Researcher: A tyrosine near the C-terminus stands out in this site, with both chains of an antibody Fv gathered around it. The target is a phage gp6-like head-tail connector protein: MLELEVVKKHCRIEPDFTDDDSLLTLYIGAASRYVETWTRRKMYESETSEGYADDPDSILPGDDVKAAMLLLIGHWYENRETVSVGQAATDIPFTVESLLQPYKIYGI

The starting Fv is: VH: QITLKESGPTLVKPTQTLTLTCSFSGFSLSTSEVNFGWIRQPPGKALEWLALIHSNDGERHTTSLKTRLTISKDTSKNQVVLTMTNMDPVDTATYYCARGPTTGEPSDEDDFIWGQGTTVTVSS VL: ELVLTQPPSVSAAPGQKVTISCSGSSSDFVFLQISWYQQLPGTAPKLLIYDDNNRPSGIPDRFSGSKSGTSATLGITGLQTGDEADYYCGTEDFSQKERVFGGGTELTVL

A model of the two together, with the target as the first chain:
């Protein structure tokens, strides 16, 4: 899964500055949820996760998925005074959609 | 041209099991990356989603009916089958099958096709 | 459990514009992608809009979709008598792993 240390580096936050750690942890959860709802897949931490082998609609946090999550979090963090978690899905960078498109399942 | 057609009984008695078949023409289950779903509409009421089967055999079912529903596909017969156990008069509805693309981005309205529906009445 | 709420009916004159709203009962709605369906009298539903605002090829551009906050909107311009139908929004309730339709909106063209 995406580590807080990597998120802080992406957002250009010093490792010892911890004032925003809880906000960024919230953003990691929101980004994970966004990937799942947009692709219509359940995210598992690894191929050994319980339920993964039996779920044909799974997604793993590979480098492309992690890159999409980092772009979301970076965007939300840059705009944190104007963005709430509930409103985070309405103005995403085009590159997020490009990274996730190969995984997207279309509904009926 | 792609078409879907629902078939099965039009009259079922309470407690019986309903089996509906969706047959296709214009494409092959064995070579297509498509999803199939079943939706019903009671007379004069809104659409109610029932179940879906993914091209990779993933299944979803509406929570309220999960124990009564089975969805499967038979690629050799180009068919998708819905089975619903313990039928009740409240299950009287028009039943639709539908298909849509699994992963490829849709290109036109023909990528999202519904059958014409089959009306099932549940009565003693 | 996600509930999609639509007005039961709307009406407008031929040539006018109408909008149909779809609102979600859950804060998760902002993450969801909304589809719109047209059901002409006596026929099966037809997809008009997927992923909030995309039209499949073959759907006239006078049909449009948008989403803002906890509400999605289907817009129809240049109304025609042939547009009289029931309109449904739909999406996925990912937490329950099921799809959900709104209650439907009856459009009357007067």

Modeller: That tyrosine is Y106. Target residues take no prefix, while H: and L: mark the antibody's heavy and light chains, each numbered sequentially. All structures and binding outcomes here are computational estimates, not measurements.

Researcher: What does L:K97R do in CDR-L3?

Modeller: It is expected to enhance affinity, and becomes the template for the next step. The lysine only grazes K42, whereas arginine forms a salt bridge with D55 and a hydrogen bond to the D57 backbone. Its broad guanidinium group probably suits this acidic loop, although L:V30 loses contact with G86.

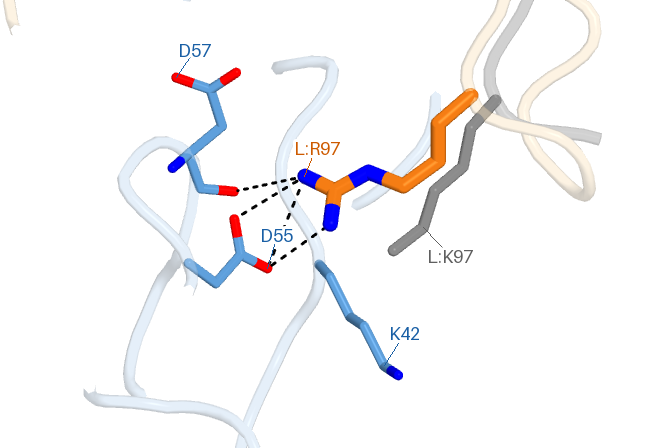
L:K97R is shown with the old side chain gray, the new one orange, and target residues K42, D55 and D57 blue. In every panel, a dashed line is a polar contact in that particular model; the discussion ignores those that don't recur across predictions.

Researcher: And H:T102S in CDR-H3?

Modeller: Predicted binding is essentially unchanged, so threonine stays. Both residues make a backbone-to-backbone hydrogen bond with Y106, which apparently does not need threonine's methyl group.

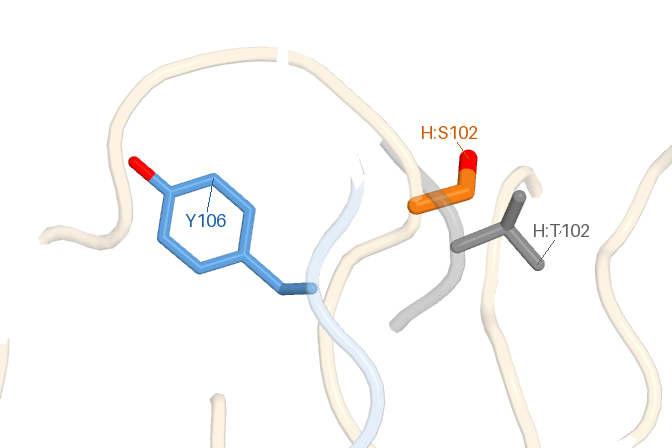
H:T102S is shown beside target Y106.

Researcher: How about L:F31D/L:R97Y, in CDR-L1 and CDR-L3?

Modeller: That is a large predicted loss, and the template stands. The pair removes the ring lying against the helix at R33 and T37, along with the charge that pairs with D55. Either could matter, and no reliable pose emerges to show new contacts.

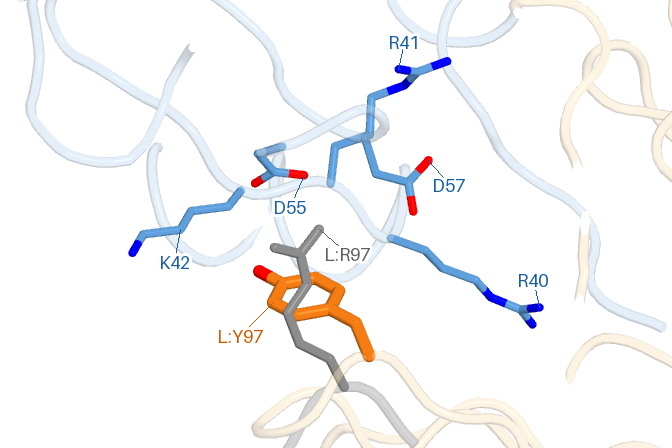
L:R97Y is shown with target R40, R41, K42, D55 and D57.

Researcher: What comes of H:E105M/L:D51W/L:E92D?

Modeller: It is computed to be strongly unfavorable. In the template, H:E105 hardly engages the target, but L:D51 in CDR-L2 pairs with R40 and K104, and L:E92 in CDR-L3 with R40. The variant cannot be placed confidently, though replacing one acid with a bulky ring and shortening the other plausibly disrupts those salt bridges.

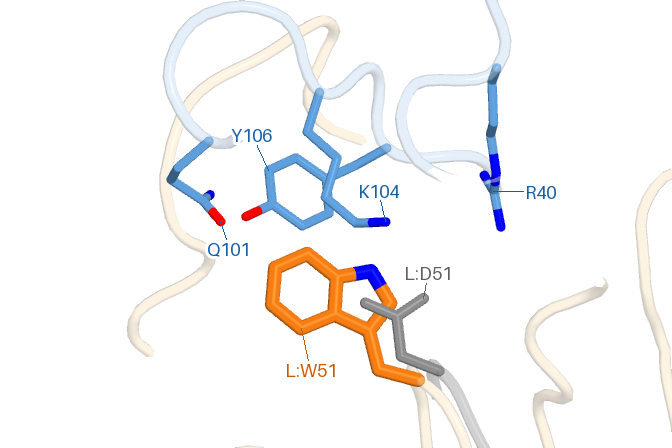
L:D51W is shown among target R40, Q101, K104 and Y106.

Researcher: And L:D28G/L:F94G/L:R97L?

Modeller: This variant is predicted to bind far more weakly. It gives up the charges that pair L:D28 with R33 and L:R97 with D55, plus the CDR-L3 ring resting on E36, R40, R41 and K42. Two glycines may also loosen the loops, but the pose is uncertain and the effects cannot be separated.

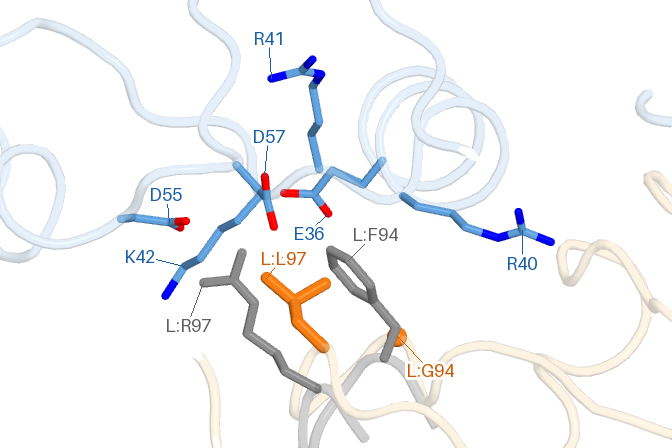
L:F94G/L:R97L is shown with target E36, R40, R41, K42, D55 and D57.

Researcher: What about H:N56I/H:G100R/L:R97F?

Modeller: These substitutions are expected to reduce affinity sharply. Isoleucine cannot reproduce the side-chain hydrogen bond from H:N56 to the P56 backbone, and phenylalanine cannot form a salt bridge with D55. Arginine may also crowd the spot where H:G100 brushes I108, though there is no dependable structure to check.

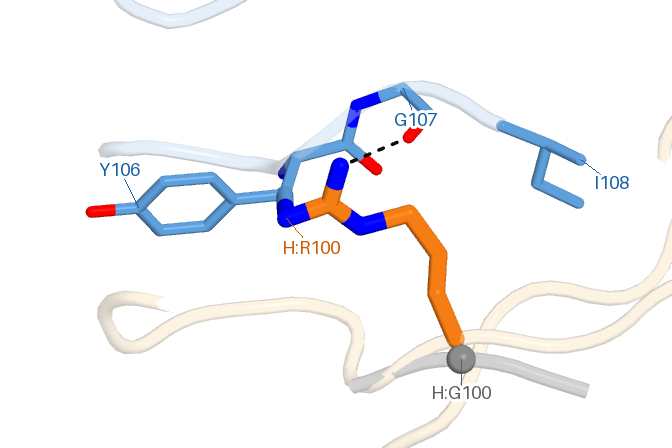
H:G100R is shown near target Y106, G107 and I108.

Researcher: How does L:D51Q fare alone?

Modeller: It brings a large predicted loss, so aspartate remains. Glutamine is longer and neutral, and cannot replace the salt bridges to R40 and K104. Its own contacts are unresolved, but the result suggests that this basic patch prefers a short acid here.

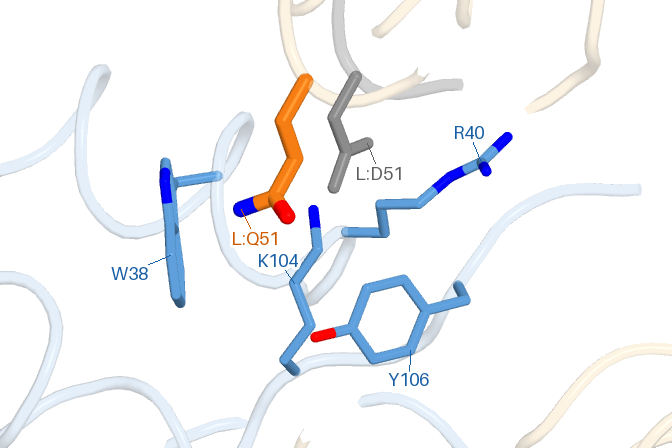
L:D51Q is shown with target W38, R40, K104 and Y106.

Researcher: And H:R99N, at the base of CDR-H3?

Modeller: It is computed to be about neutral and is not kept. Both side chains only skim I108, so the positive charge seems to add little at the interface.

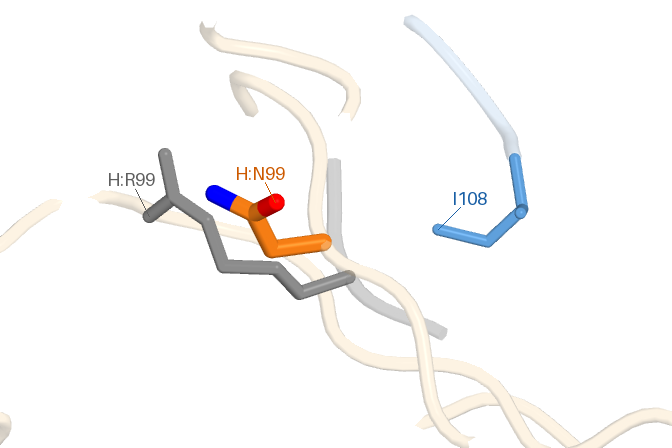
H:R99N is shown near target I108.

Researcher: What does H:E105D do in the same loop?

Modeller: Expected affinity stays about level, and the template is unchanged. Either acid lies at the fringe of Q101 and Y106. The H:G104 backbone gains hydrogen bonds to both, and H:N56 settles against P56, so the contacts do not explain the flat result.

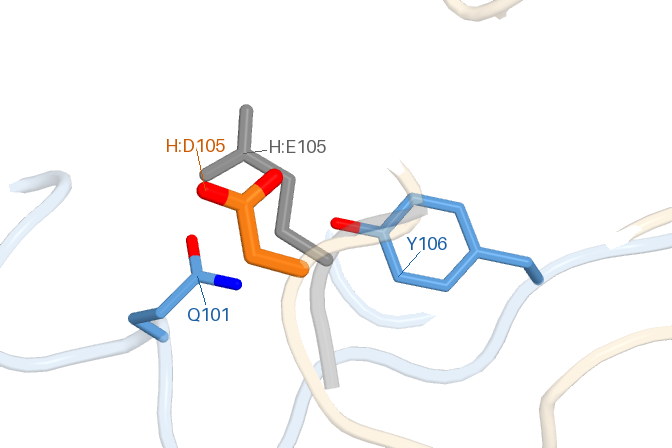
H:E105D is shown with target Q101 and Y106.

Researcher: And nearby H:S107P?

Modeller: That variant is predicted to bind more tightly and becomes the template. Serine has no lasting contact, while proline rests against Y106. The H:G104 backbone also bonds to that of K104, H:P106 meets Q101, and L:V30 regains G86. Proline may both stiffen the loop and offer the tyrosine a nonpolar face.

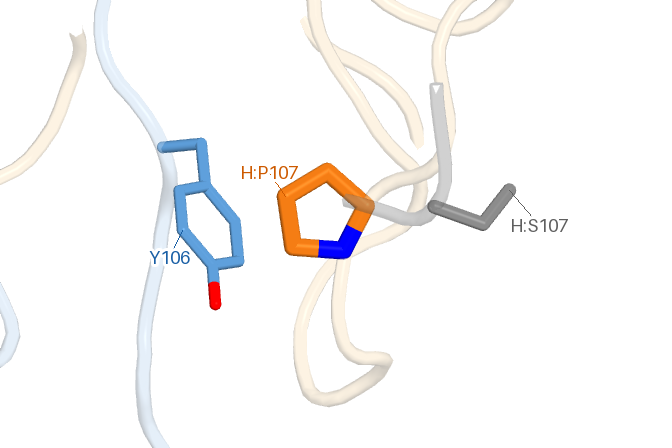
H:S107P is shown beside target Y106, with the old binder laid onto the new pose.

Researcher: What happens with H:G58L/H:G104I/L:R99E?

Modeller: This step is a predicted gain, and all three carry forward. In CDR-L3, an arginine close to the like-charged R40 becomes a glutamate that forms a salt bridge with it. In CDR-H2, leucine covers P56 and D57, where glycine scarcely reaches P56. H:I104 trades the backbone bond with K104 for packing against Q101, and some neighboring contacts lapse. Turning repulsion into attraction is an appealing explanation, but no substitution is isolated.

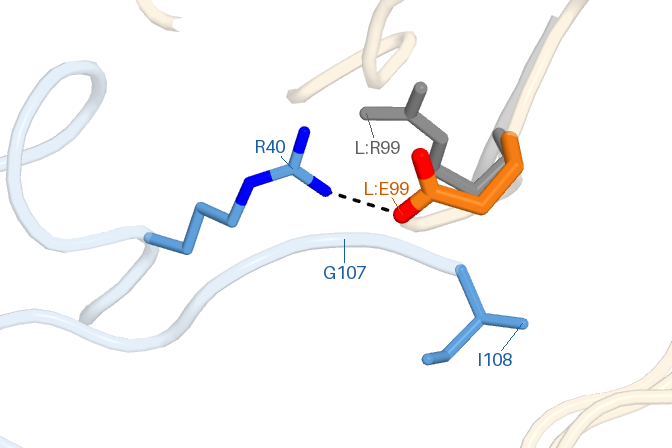
L:R99E is shown with target R40, G107 and I108.

Researcher: How about H:E105H/L:T91K/L:F94K?

Modeller: The combination is computed to be highly unfavorable and is dropped. H:E105 and L:T91 make only glancing contacts, but L:F94 lies across E36, T37, R40 and R41. Losing that ring and placing two lysines near R40 could both hurt, though no trustworthy pose confirms it.

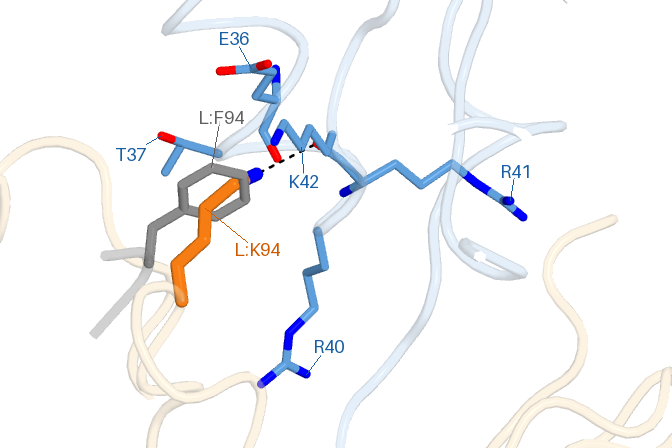
L:F94K is shown with target E36, T37, R40, R41 and K42.

Researcher: And H:F36H/L:F94T?

Modeller: The pair is expected to reduce affinity greatly, so both phenylalanines stay. At H:36, either residue is marginal to I108. Threonine at L:94 keeps T37 but loses E36, R40 and R41, while H:L52 picks up I108 and L:F31 picks up A89. The smaller surface at L:94 is the likelier cause, though histidine could disturb the heavy domain.

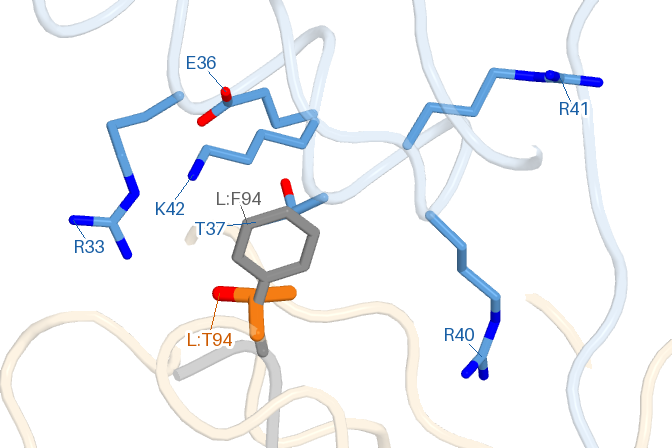
L:F94T is shown with target R33, E36, T37, R40, R41 and K42.

Researcher: What does H:G100S/L:Q33L give?

Modeller: It is computed to be favorable, and both substitutions join the template. Where glycine merely brushes I108, serine contacts Y106 and hydrogen-bonds to its backbone. In CDR-L1, leucine sits against W38 as glutamine does, perhaps matching the indole better. L:E92 regains its salt bridge with R40, while H:R60 loses its own with D57. Either substitution could be responsible.

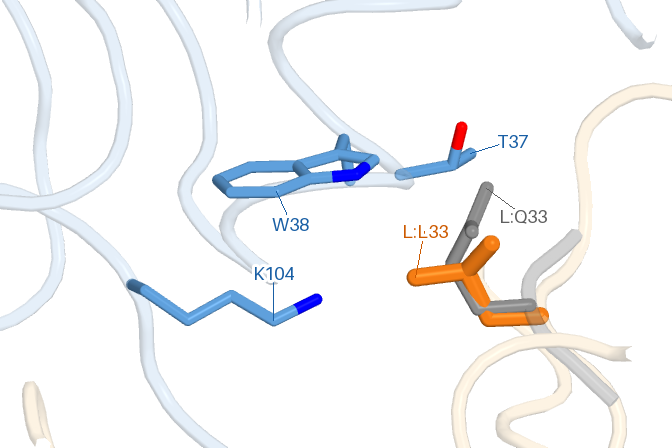
L:Q33L is shown with target T37, W38 and K104.

Researcher: What about L:D51E?

Modeller: The predicted loss is large, and aspartate is retained. Glutamate keeps the K104 salt bridge and adds packing there, so charge alone is not enough. Across the interface, H:N56 loses its hydrogen bonds to P56 and D57 and H:H54 leaves I105, although H:R60 regains D57. The extra methylene may shift how the whole Fv sits.

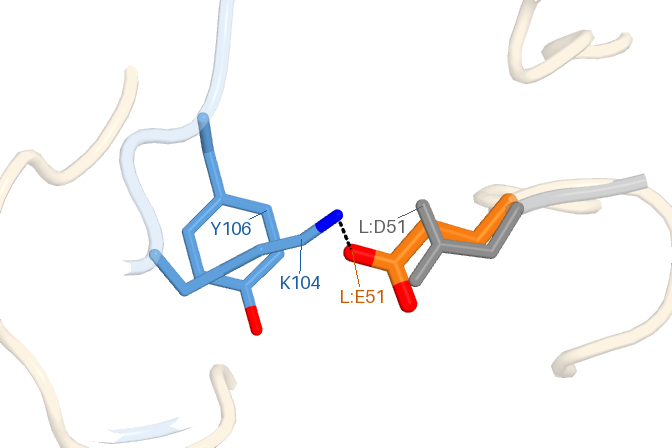
L:D51E is shown with target K104 and Y106.

Researcher: And L:F31L?

Modeller: It is predicted to bind more weakly and is not adopted. The backbone hydrogen bond to T37 survives, but leucine leans on R33 instead of spanning A30, Y34 and T37. L:L32 also loses T37, and H:E105 loses Q101. A flat ring probably covers this helix face better.

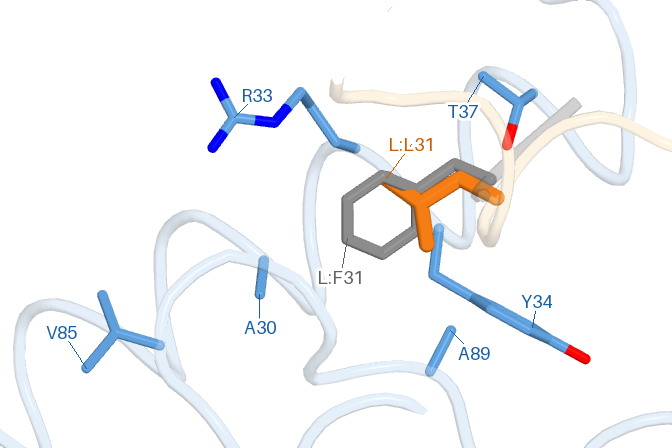
L:F31L is shown with target A30, R33, Y34, T37, V85 and A89.

Researcher: Which design comes out best overall?

Modeller: The template carrying H:G58L/H:G100S/H:G104I/H:S107P and L:Q33L/L:K97R/L:R99E is predicted to bind far more tightly than the start, with a confidently modelled interface. Its sequence is: VH: QITLKESGPTLVKPTQTLTLTCSFSGFSLSTSEVNFGWIRQPPGKALEWLALIHSNDLERHTTSLKTRLTISKDTSKNQVVLTMTNMDPVDTATYYCARSPTTIEPPDEDDFIWGQGTTVTVSS VL: ELVLTQPPSVSAAPGQKVTISCSGSSSDFVFLLISWYQQLPGTAPKLLIYDDNNRPSGIPDRFSGSKSGTSATLGITGLQTGDEADYYCGTEDFSQREEVFGGGTELTVL

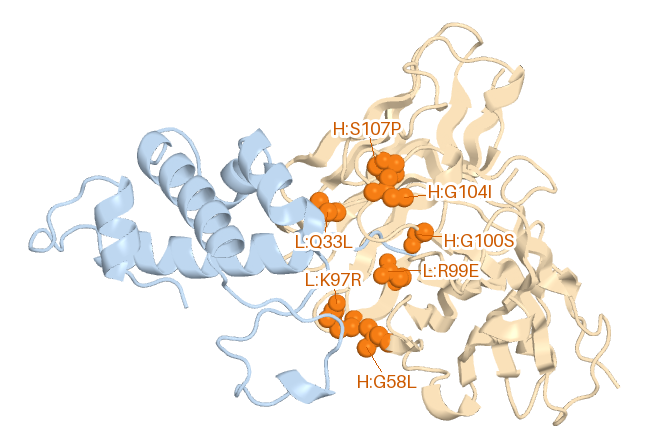
The final complex is shown with the target pale blue, the binder pale orange, and side chains that differ from the start as orange spheres.

Researcher: So what does this target want from a binder?

Modeller: The predictions favor surrounding Y106 with CDR-H3 packing and backbone hydrogen bonds, including proline at H:107. They favor acids facing K104 and R40: specifically aspartate at L:51, with glutamates at L:92 and L:99. Phenylalanines at L:31 and L:94 cover the helix and the loop after it. Arginine is preferred at L:97, although its partner shifts from the D55 loop to the R40 backbone in the final model.

Leucines facing P56 and W38, isoleucine at H:104, serine at H:100 and the L:99 glutamate have support only in combination. The predictions argue against lengthening or neutralizing L:D51 and against replacing either phenylalanine, though L:F94 never changes alone. More tentatively, they discourage placing positive charge beside the R40 side chain.